Interviewer: The target is the iron-binding protein IscA from Gammaproteobacteria: MAITLTDTAAQRIRDFLDKRGKGIGLRLGVKPSGCSGMAYVMEFADELQDEDQVFEDKGVKLIIDPKSLLYLDGTELDYAKEGLNEGFKFNNPNEKDRCGCGESFTV

The starting design is a 70-residue minibinder: DRLRKRAEMRLGIELLKEAIRGGKSKIVLANIRLEFKVLIDVYEEKFGDSEYADAAFSEMRRTYDDFLNN

The predicted pose of the binder on its target:
């Protein structure tokens, strides 16, 4: 199972990397947040770590550490504008709930 | 050109501070963090002689580092 990108997300990542002038792709992860939830983390990856898992979709590399992959497997990363908020969104089939405040999710 | 980029960096700093004060969700802050990182990297690439980096760049970098540390 892998992480996928919508066309809009892939284009946005390419735009960011081109603007930066460097980077191999986007690093995706999760970290503990709230009582028992997880929060998504995004970082540009300039180099790989020994244990990194690399997925490529639509010409874009996604870099994920093995622990984060347990939570992210099957996720579609989208880029969309919702109301006043614009940015990447994680469409994650493993999510059970989101916190009412939107700070975290459970699996 | 340097003055324009300096102004962009100051605006980026204020937008980040406003997002933090506004209690934005974790995913919104994560997205702002990516855009902030791009701004830092572009400035550093084009004007990143550390001896001559201006105060705006230094403040932006410090704000970003503070943001990473929650």
């Amino acid at each position: 199972m892998a992480i996928t990108l919508t066309d809009t997300a892939a284009q946005r990542i390419r735009d960011f990397l081109d603007k930066r002038g460097k980077g191999i792709g986007l690093r995706l992860g999760v970290k503990p947040s709230g009582c028992s939830g997880m929060a998504y983390v995004m970082e540009f990856a300039d180099e790989l770590q020994d244990e990194d898992q690399v997925f490529e979709d639509k010409g874009v590399k996604l870099i994920i550490d093995p622990k984060s992959l347990l939570y992210l497997d099957g996720t579609e990363l989208d880029y969309a504008k919702e109301g006043l908020n614009e940015g990447f969104k994680f469409n994650n089939p493993n999510e059970k709930d989101r916190c009412g405040c939107g700070e975290s999710f459970t699996v | 050109d340097r003055l324009r980029k300096r102004a962009e960096m100051r605006l980026g700093i204020e937008l980040l501070k406003e997002a933090i004060r506004g209690g934005k969700s974790k995913i919104v802050l994560a997205n702002i963090r990516l855009e902030f990182k791009v701004l830092i990297d572009v400035y550093e690439e084009k004007f990143g002689d550390s001896e001559y980096a201006d105060a705006a760049f230094s403040e932006m970098r410090r704000t970003y580092d503070d943001f990473l540390n929650n």

Where do they meet?

Designer: The binder's second helix lies across a hydrophobic patch formed by target strand residues L26, M42, F44 and F88 and helix residue F16. The target's charged K19, R20, K31 and E43 border it. All structures and binding effects here are computed predictions, not measurements.

Interviewer: What happens with N to Y at binder position 31?

Designer: N31 rests against target G87 and F88 and hydrogen-bonds to the F88 backbone. The design ranks far worse than the start, our baseline. No reliable binding arrangement emerges, perhaps because the ring cannot fit where the small amide does.

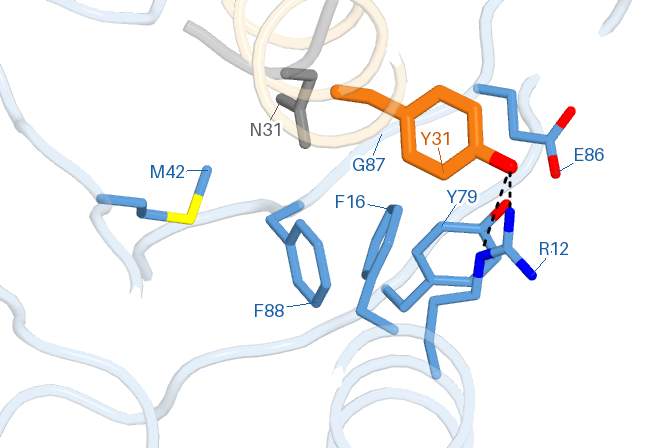
N to Y at 31 near target G87 and F88, with the old side chain gray, the new one orange and target residues blue. In every panel, a dashed line is a polar contact in that particular model; the discussion ignores those that don't recur across predictions.

Interviewer: And V to Q at position 42?

Designer: V42 only grazes target K19. The ranking hardly moves. Glutamine packs against K19 and hydrogen-bonds to its backbone, but that bond may merely replace one to water.

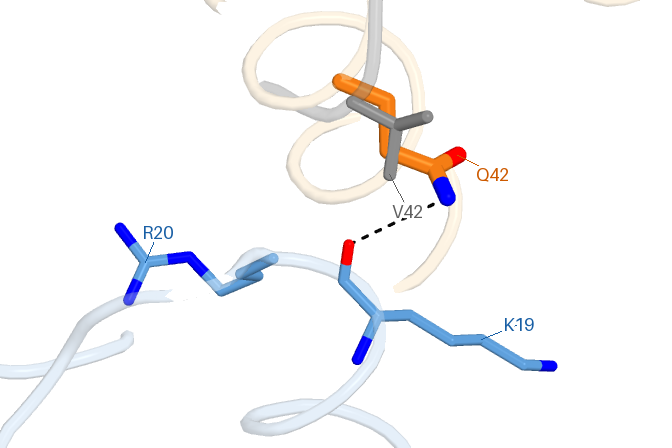
V to Q at 42, with target K19 and R20.

Interviewer: What about R to D at position 33?

Designer: R33 forms a salt bridge with target E43. Reversing the charge ranks about the same. Aspartate just brushes target M42, while binder R61 pairs with E43, possibly compensating.

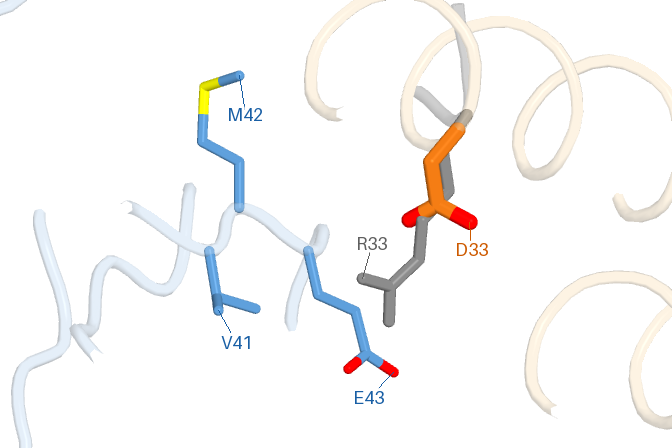
R to D at 33, with target V41, M42 and E43.

Interviewer: How does I to W at position 27 fare?

Designer: I27 leans on target F90. This design is about level with the baseline. Tryptophan instead spreads over target N85 through K89 and bonds to the F88 backbone, apparently an even trade.

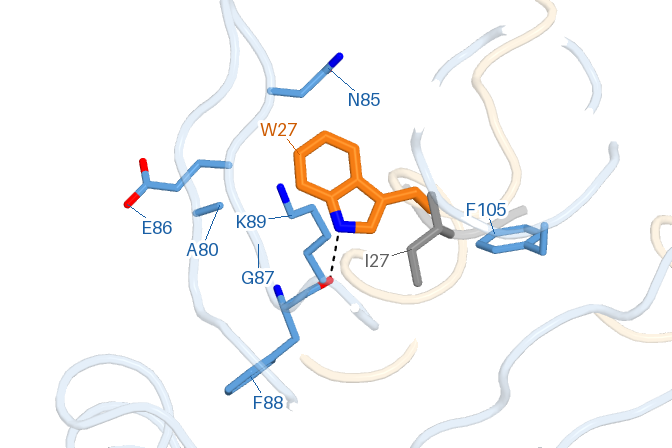
I to W at 27, with target N85 through K89.

Interviewer: And L to N at position 34?

Designer: L34 nestles among target L26, M42, E43, F44 and F88. The replacement is expected to hurt badly. The binder has no dependable placement, probably because a polar amide is costly to bury in this greasy patch.

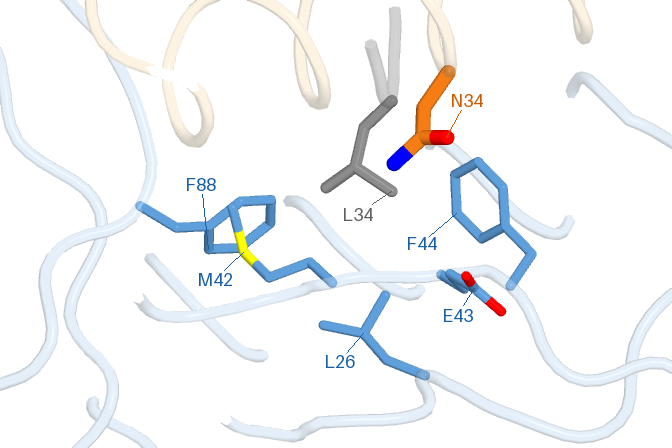
L to N at 34, overlaid on the baseline pose near target L26, M42, F44 and F88.

Interviewer: What about I to M at position 32?

Designer: I32 makes no lasting contact with the target. The design ranks better and becomes the baseline. Methionine makes none either, so the contacts do not explain the gain.

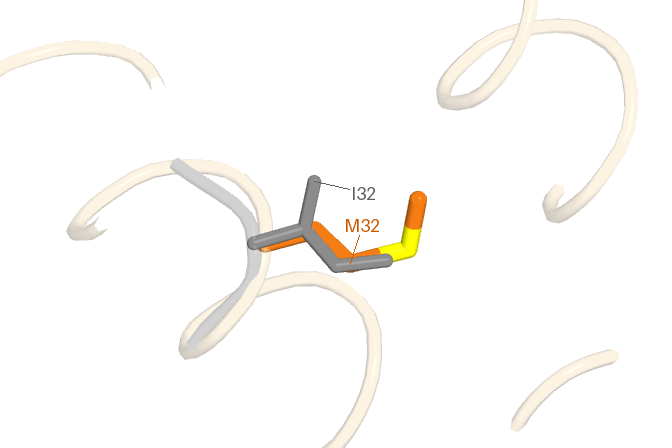
I to M at 32, with no target residue close enough to draw.

Interviewer: Take L to V at position 34 together with D to A at position 41.

Designer: L34 fills the hydrophobic patch, and D41 forms a salt bridge with target R20. The pair ranks far worse, with no convincing complex. Valine is shorter and less suited to helices, and alanine has no charge; either change could contribute.

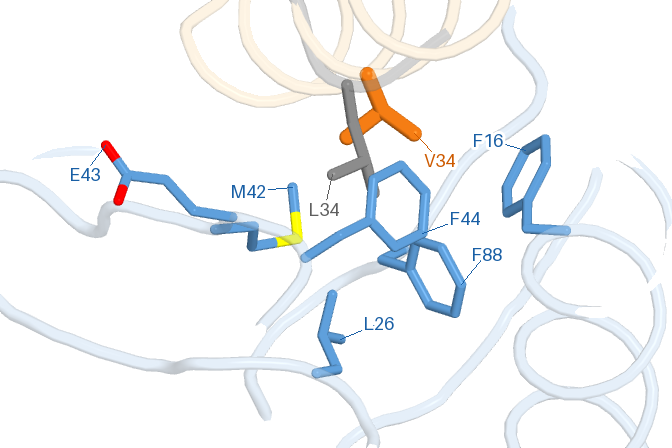
L to V at 34, overlaid on the baseline pose near target M42, F44 and F88.

Interviewer: And R to M at position 33 with L to A at position 34?

Designer: In this baseline, R33 bonds to target E43 and the M42 backbone, beside L34 in its patch. Together the replacements are expected to hurt. Methionine has no steady partner, and alanine scarcely reaches target M42 and F44. Lost hydrophobic packing is a plausible cause, though neither replacement is isolated.

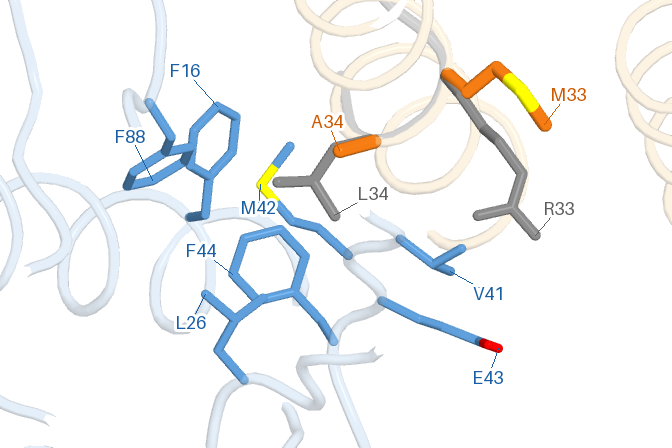
R to M at 33 and L to A at 34, with target M42, E43 and F44.

Interviewer: What does S to N at position 25 do?

Designer: S25, in a binder loop, skims target C101 and E103. No real change is predicted. Asparagine packs against E103, a contact that may be too peripheral to matter.

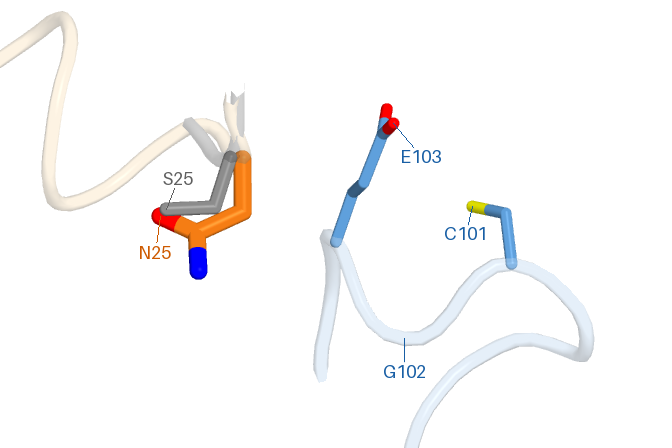
S to N at 25, with target C101, G102 and E103.

Interviewer: And K to R at position 26?

Designer: K26, on the second helix, hydrogen-bonds to target S33 and S104 and touches E103. The design ranks much like the baseline. Arginine bonds to the side chain and backbone of target S33 and meets A39, suggesting that either long, positive residue serves.

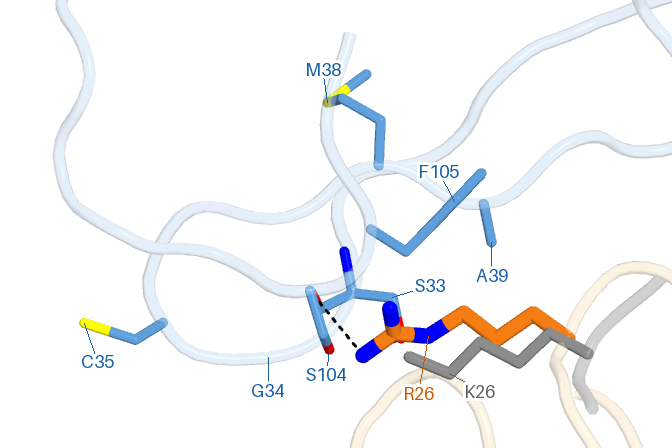
K to R at 26, with target S33, A39 and S104.

Interviewer: How about D to Q at position 41?

Designer: D41 pairs with target R20. This one ranks worse. Glutamine keeps a hydrogen bond to R20 but gives up the charge attraction, which salt bridges gained elsewhere apparently cannot replace.

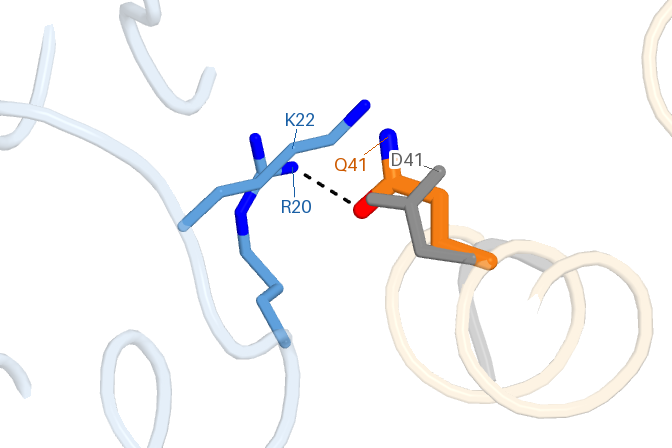
D to Q at 41, with target R20 and K22.

Interviewer: And I to E at position 27?

Designer: I27 still sits against target F90. The replacement is expected to make little difference. Glutamate touches target K89, bonds to the F90 backbone and pairs with R98, so polar contacts seem able to substitute for hydrophobic packing here.

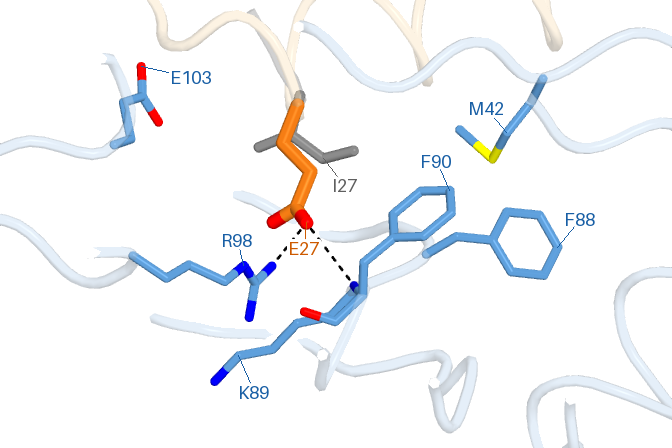
I to E at 27, with target K89, F90 and R98.

Interviewer: What about D to Q at position 65?

Designer: D65, on the third helix, forms a salt bridge with target K31. The design ranks worse. Glutamine finds no stable contact, and binder K26 and R33 lose some hydrogen bonding, so the charge pair may help seat the binder.

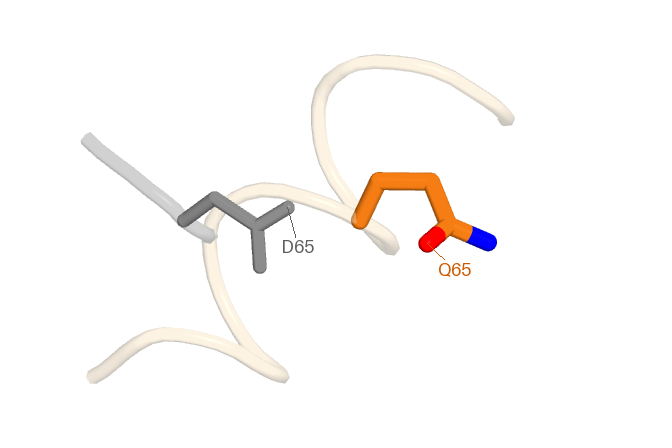
D to Q at 65, with the old binder overlaid on the new pose and no target residue close enough to draw.

Interviewer: Take L to A at position 34 with D to P at position 65.

Designer: L34 occupies the hydrophobic patch, and D65 pairs with target K31. This combination ranks far worse, and the binder cannot be placed with confidence. Lost packing, lost charge and proline's tendency to break helices could all contribute.

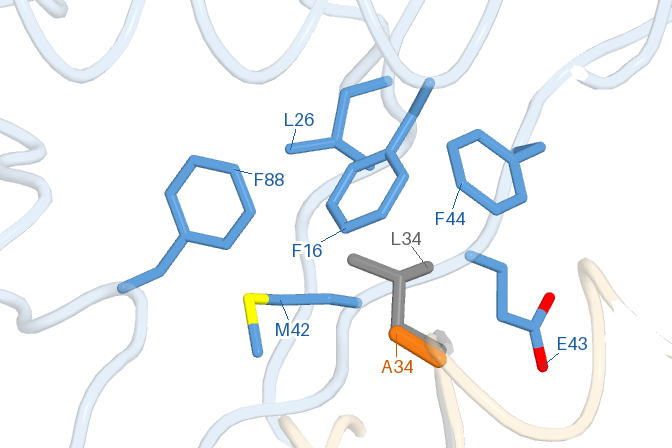
L to A at 34, overlaid on the baseline pose near target L26, M42, F44 and F88.

Interviewer: And I to V at position 40 with E to K at position 45?

Designer: Both lie on the second helix, where I40 has no steady target contact and E45 lightly touches target R20. The pair is expected to help, and both join M32 in the baseline. Valine still lacks a partner, while lysine hydrogen-bonds to the target's K19 backbone. That bond may contribute, but the two effects cannot be separated.

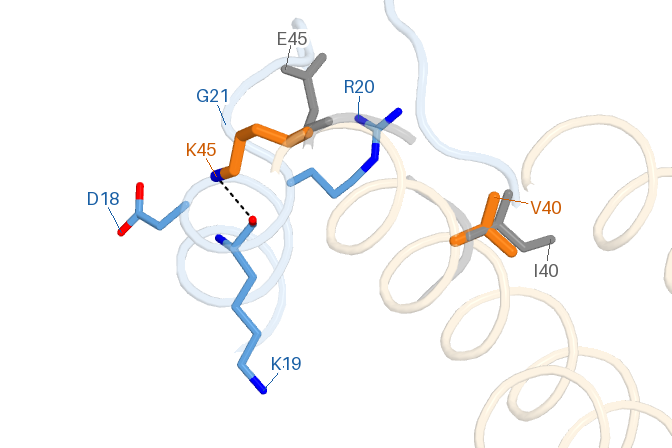
I to V at 40 and E to K at 45, with target D18 through G21.

Interviewer: What does R to Y at position 33 do?

Designer: R33 still holds target E43 and the M42 backbone. Tyrosine ranks better and is carried forward. It packs against E43 and hydrogen-bonds to it, while binder K26 gains a bond to the target's S33 backbone. Since aspartate is also tolerated, fit may matter more here than positive charge.

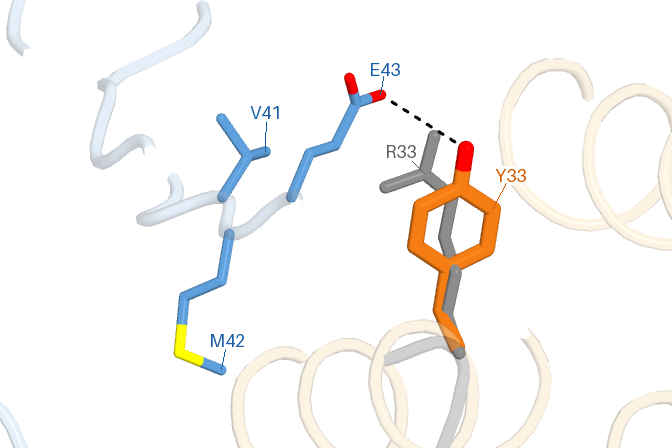
R to Y at 33, with target V41, M42 and E43.

Interviewer: And L to F at position 68?

Designer: L68, on the third helix, lies against target K31, and its backbone bonds to target S33. The replacement is expected to hurt. Phenylalanine keeps the K31 contact, but the backbone bond disappears, as do some bonds from binder K26 and Y33. The bulkier ring may nudge the binder out of position.

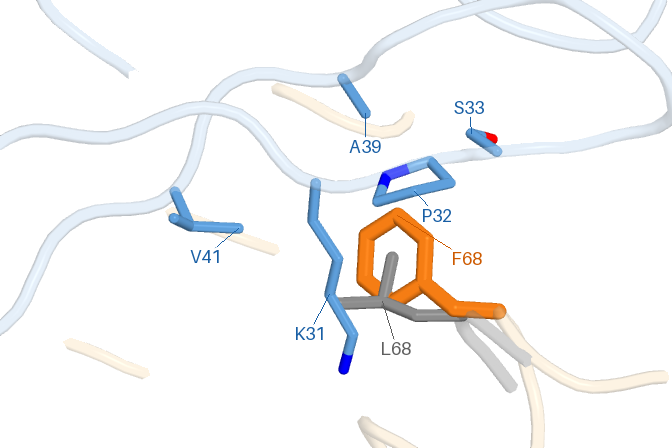
L to F at 68, with target K31, P32 and S33.

Interviewer: How about N to Q at position 31?

Designer: N31 contacts target G87 and F88, bonding to the F88 backbone. The design ranks worse. Glutamine makes the same contacts, so they do not explain the drop. Taken with tyrosine, the result suggests a preference for a short side chain.

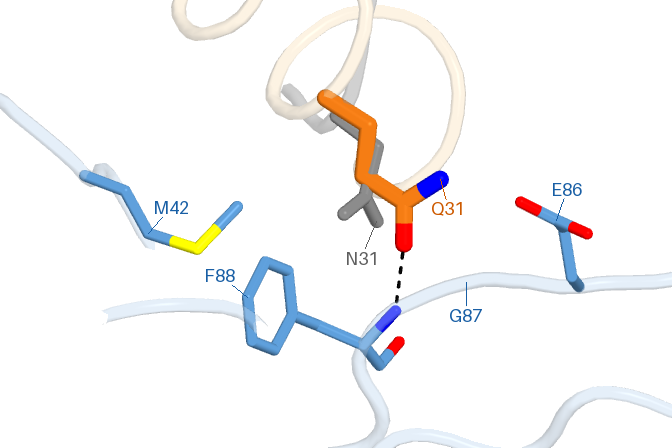
N to Q at 31, with target G87 and F88.

Interviewer: Which design is best overall?

Designer: The one carrying M32, Y33, V40 and K45, which ranks far better than the start and has a confidently predicted interface: DRLRKRAEMRLGIELLKEAIRGGKSKIVLANMYLEFKVLVDVYEKKFGDSEYADAAFSEMRRTYDDFLNN

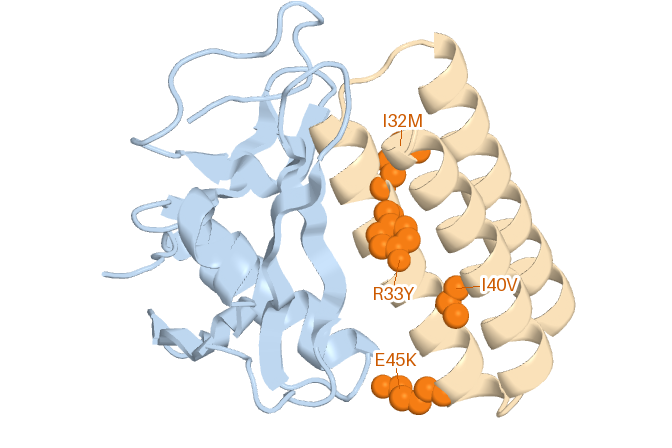
The final complex, with the target pale blue, the binder pale orange and side chains that differ from the start as orange spheres.

Interviewer: So what does this target want from a binder?

Designer: The predictions favor a helix that places leucine 34 in the hydrophobic patch and a compact asparagine 31 against the target's F88 backbone. Binder V38 also packs against target F16 and F44, though it is never varied. Around that core, they favor aspartates at 41 and 65 for target R20 and K31, tyrosine at 33 for target E43, and leucine over phenylalanine at 68. The salt bridge from 65 is absent from the final interface, so its role is less certain.

Binder M32 and the V40 and K45 pair are favored for less clear reasons. Position 26 accepts lysine or arginine, and 25, 27 and 42 tolerate the replacements tried. The predictions argue against making 34 polar or smaller, enlarging 31, or neutralizing 41 or 65, and extra contacts alone do not ensure a better ranking.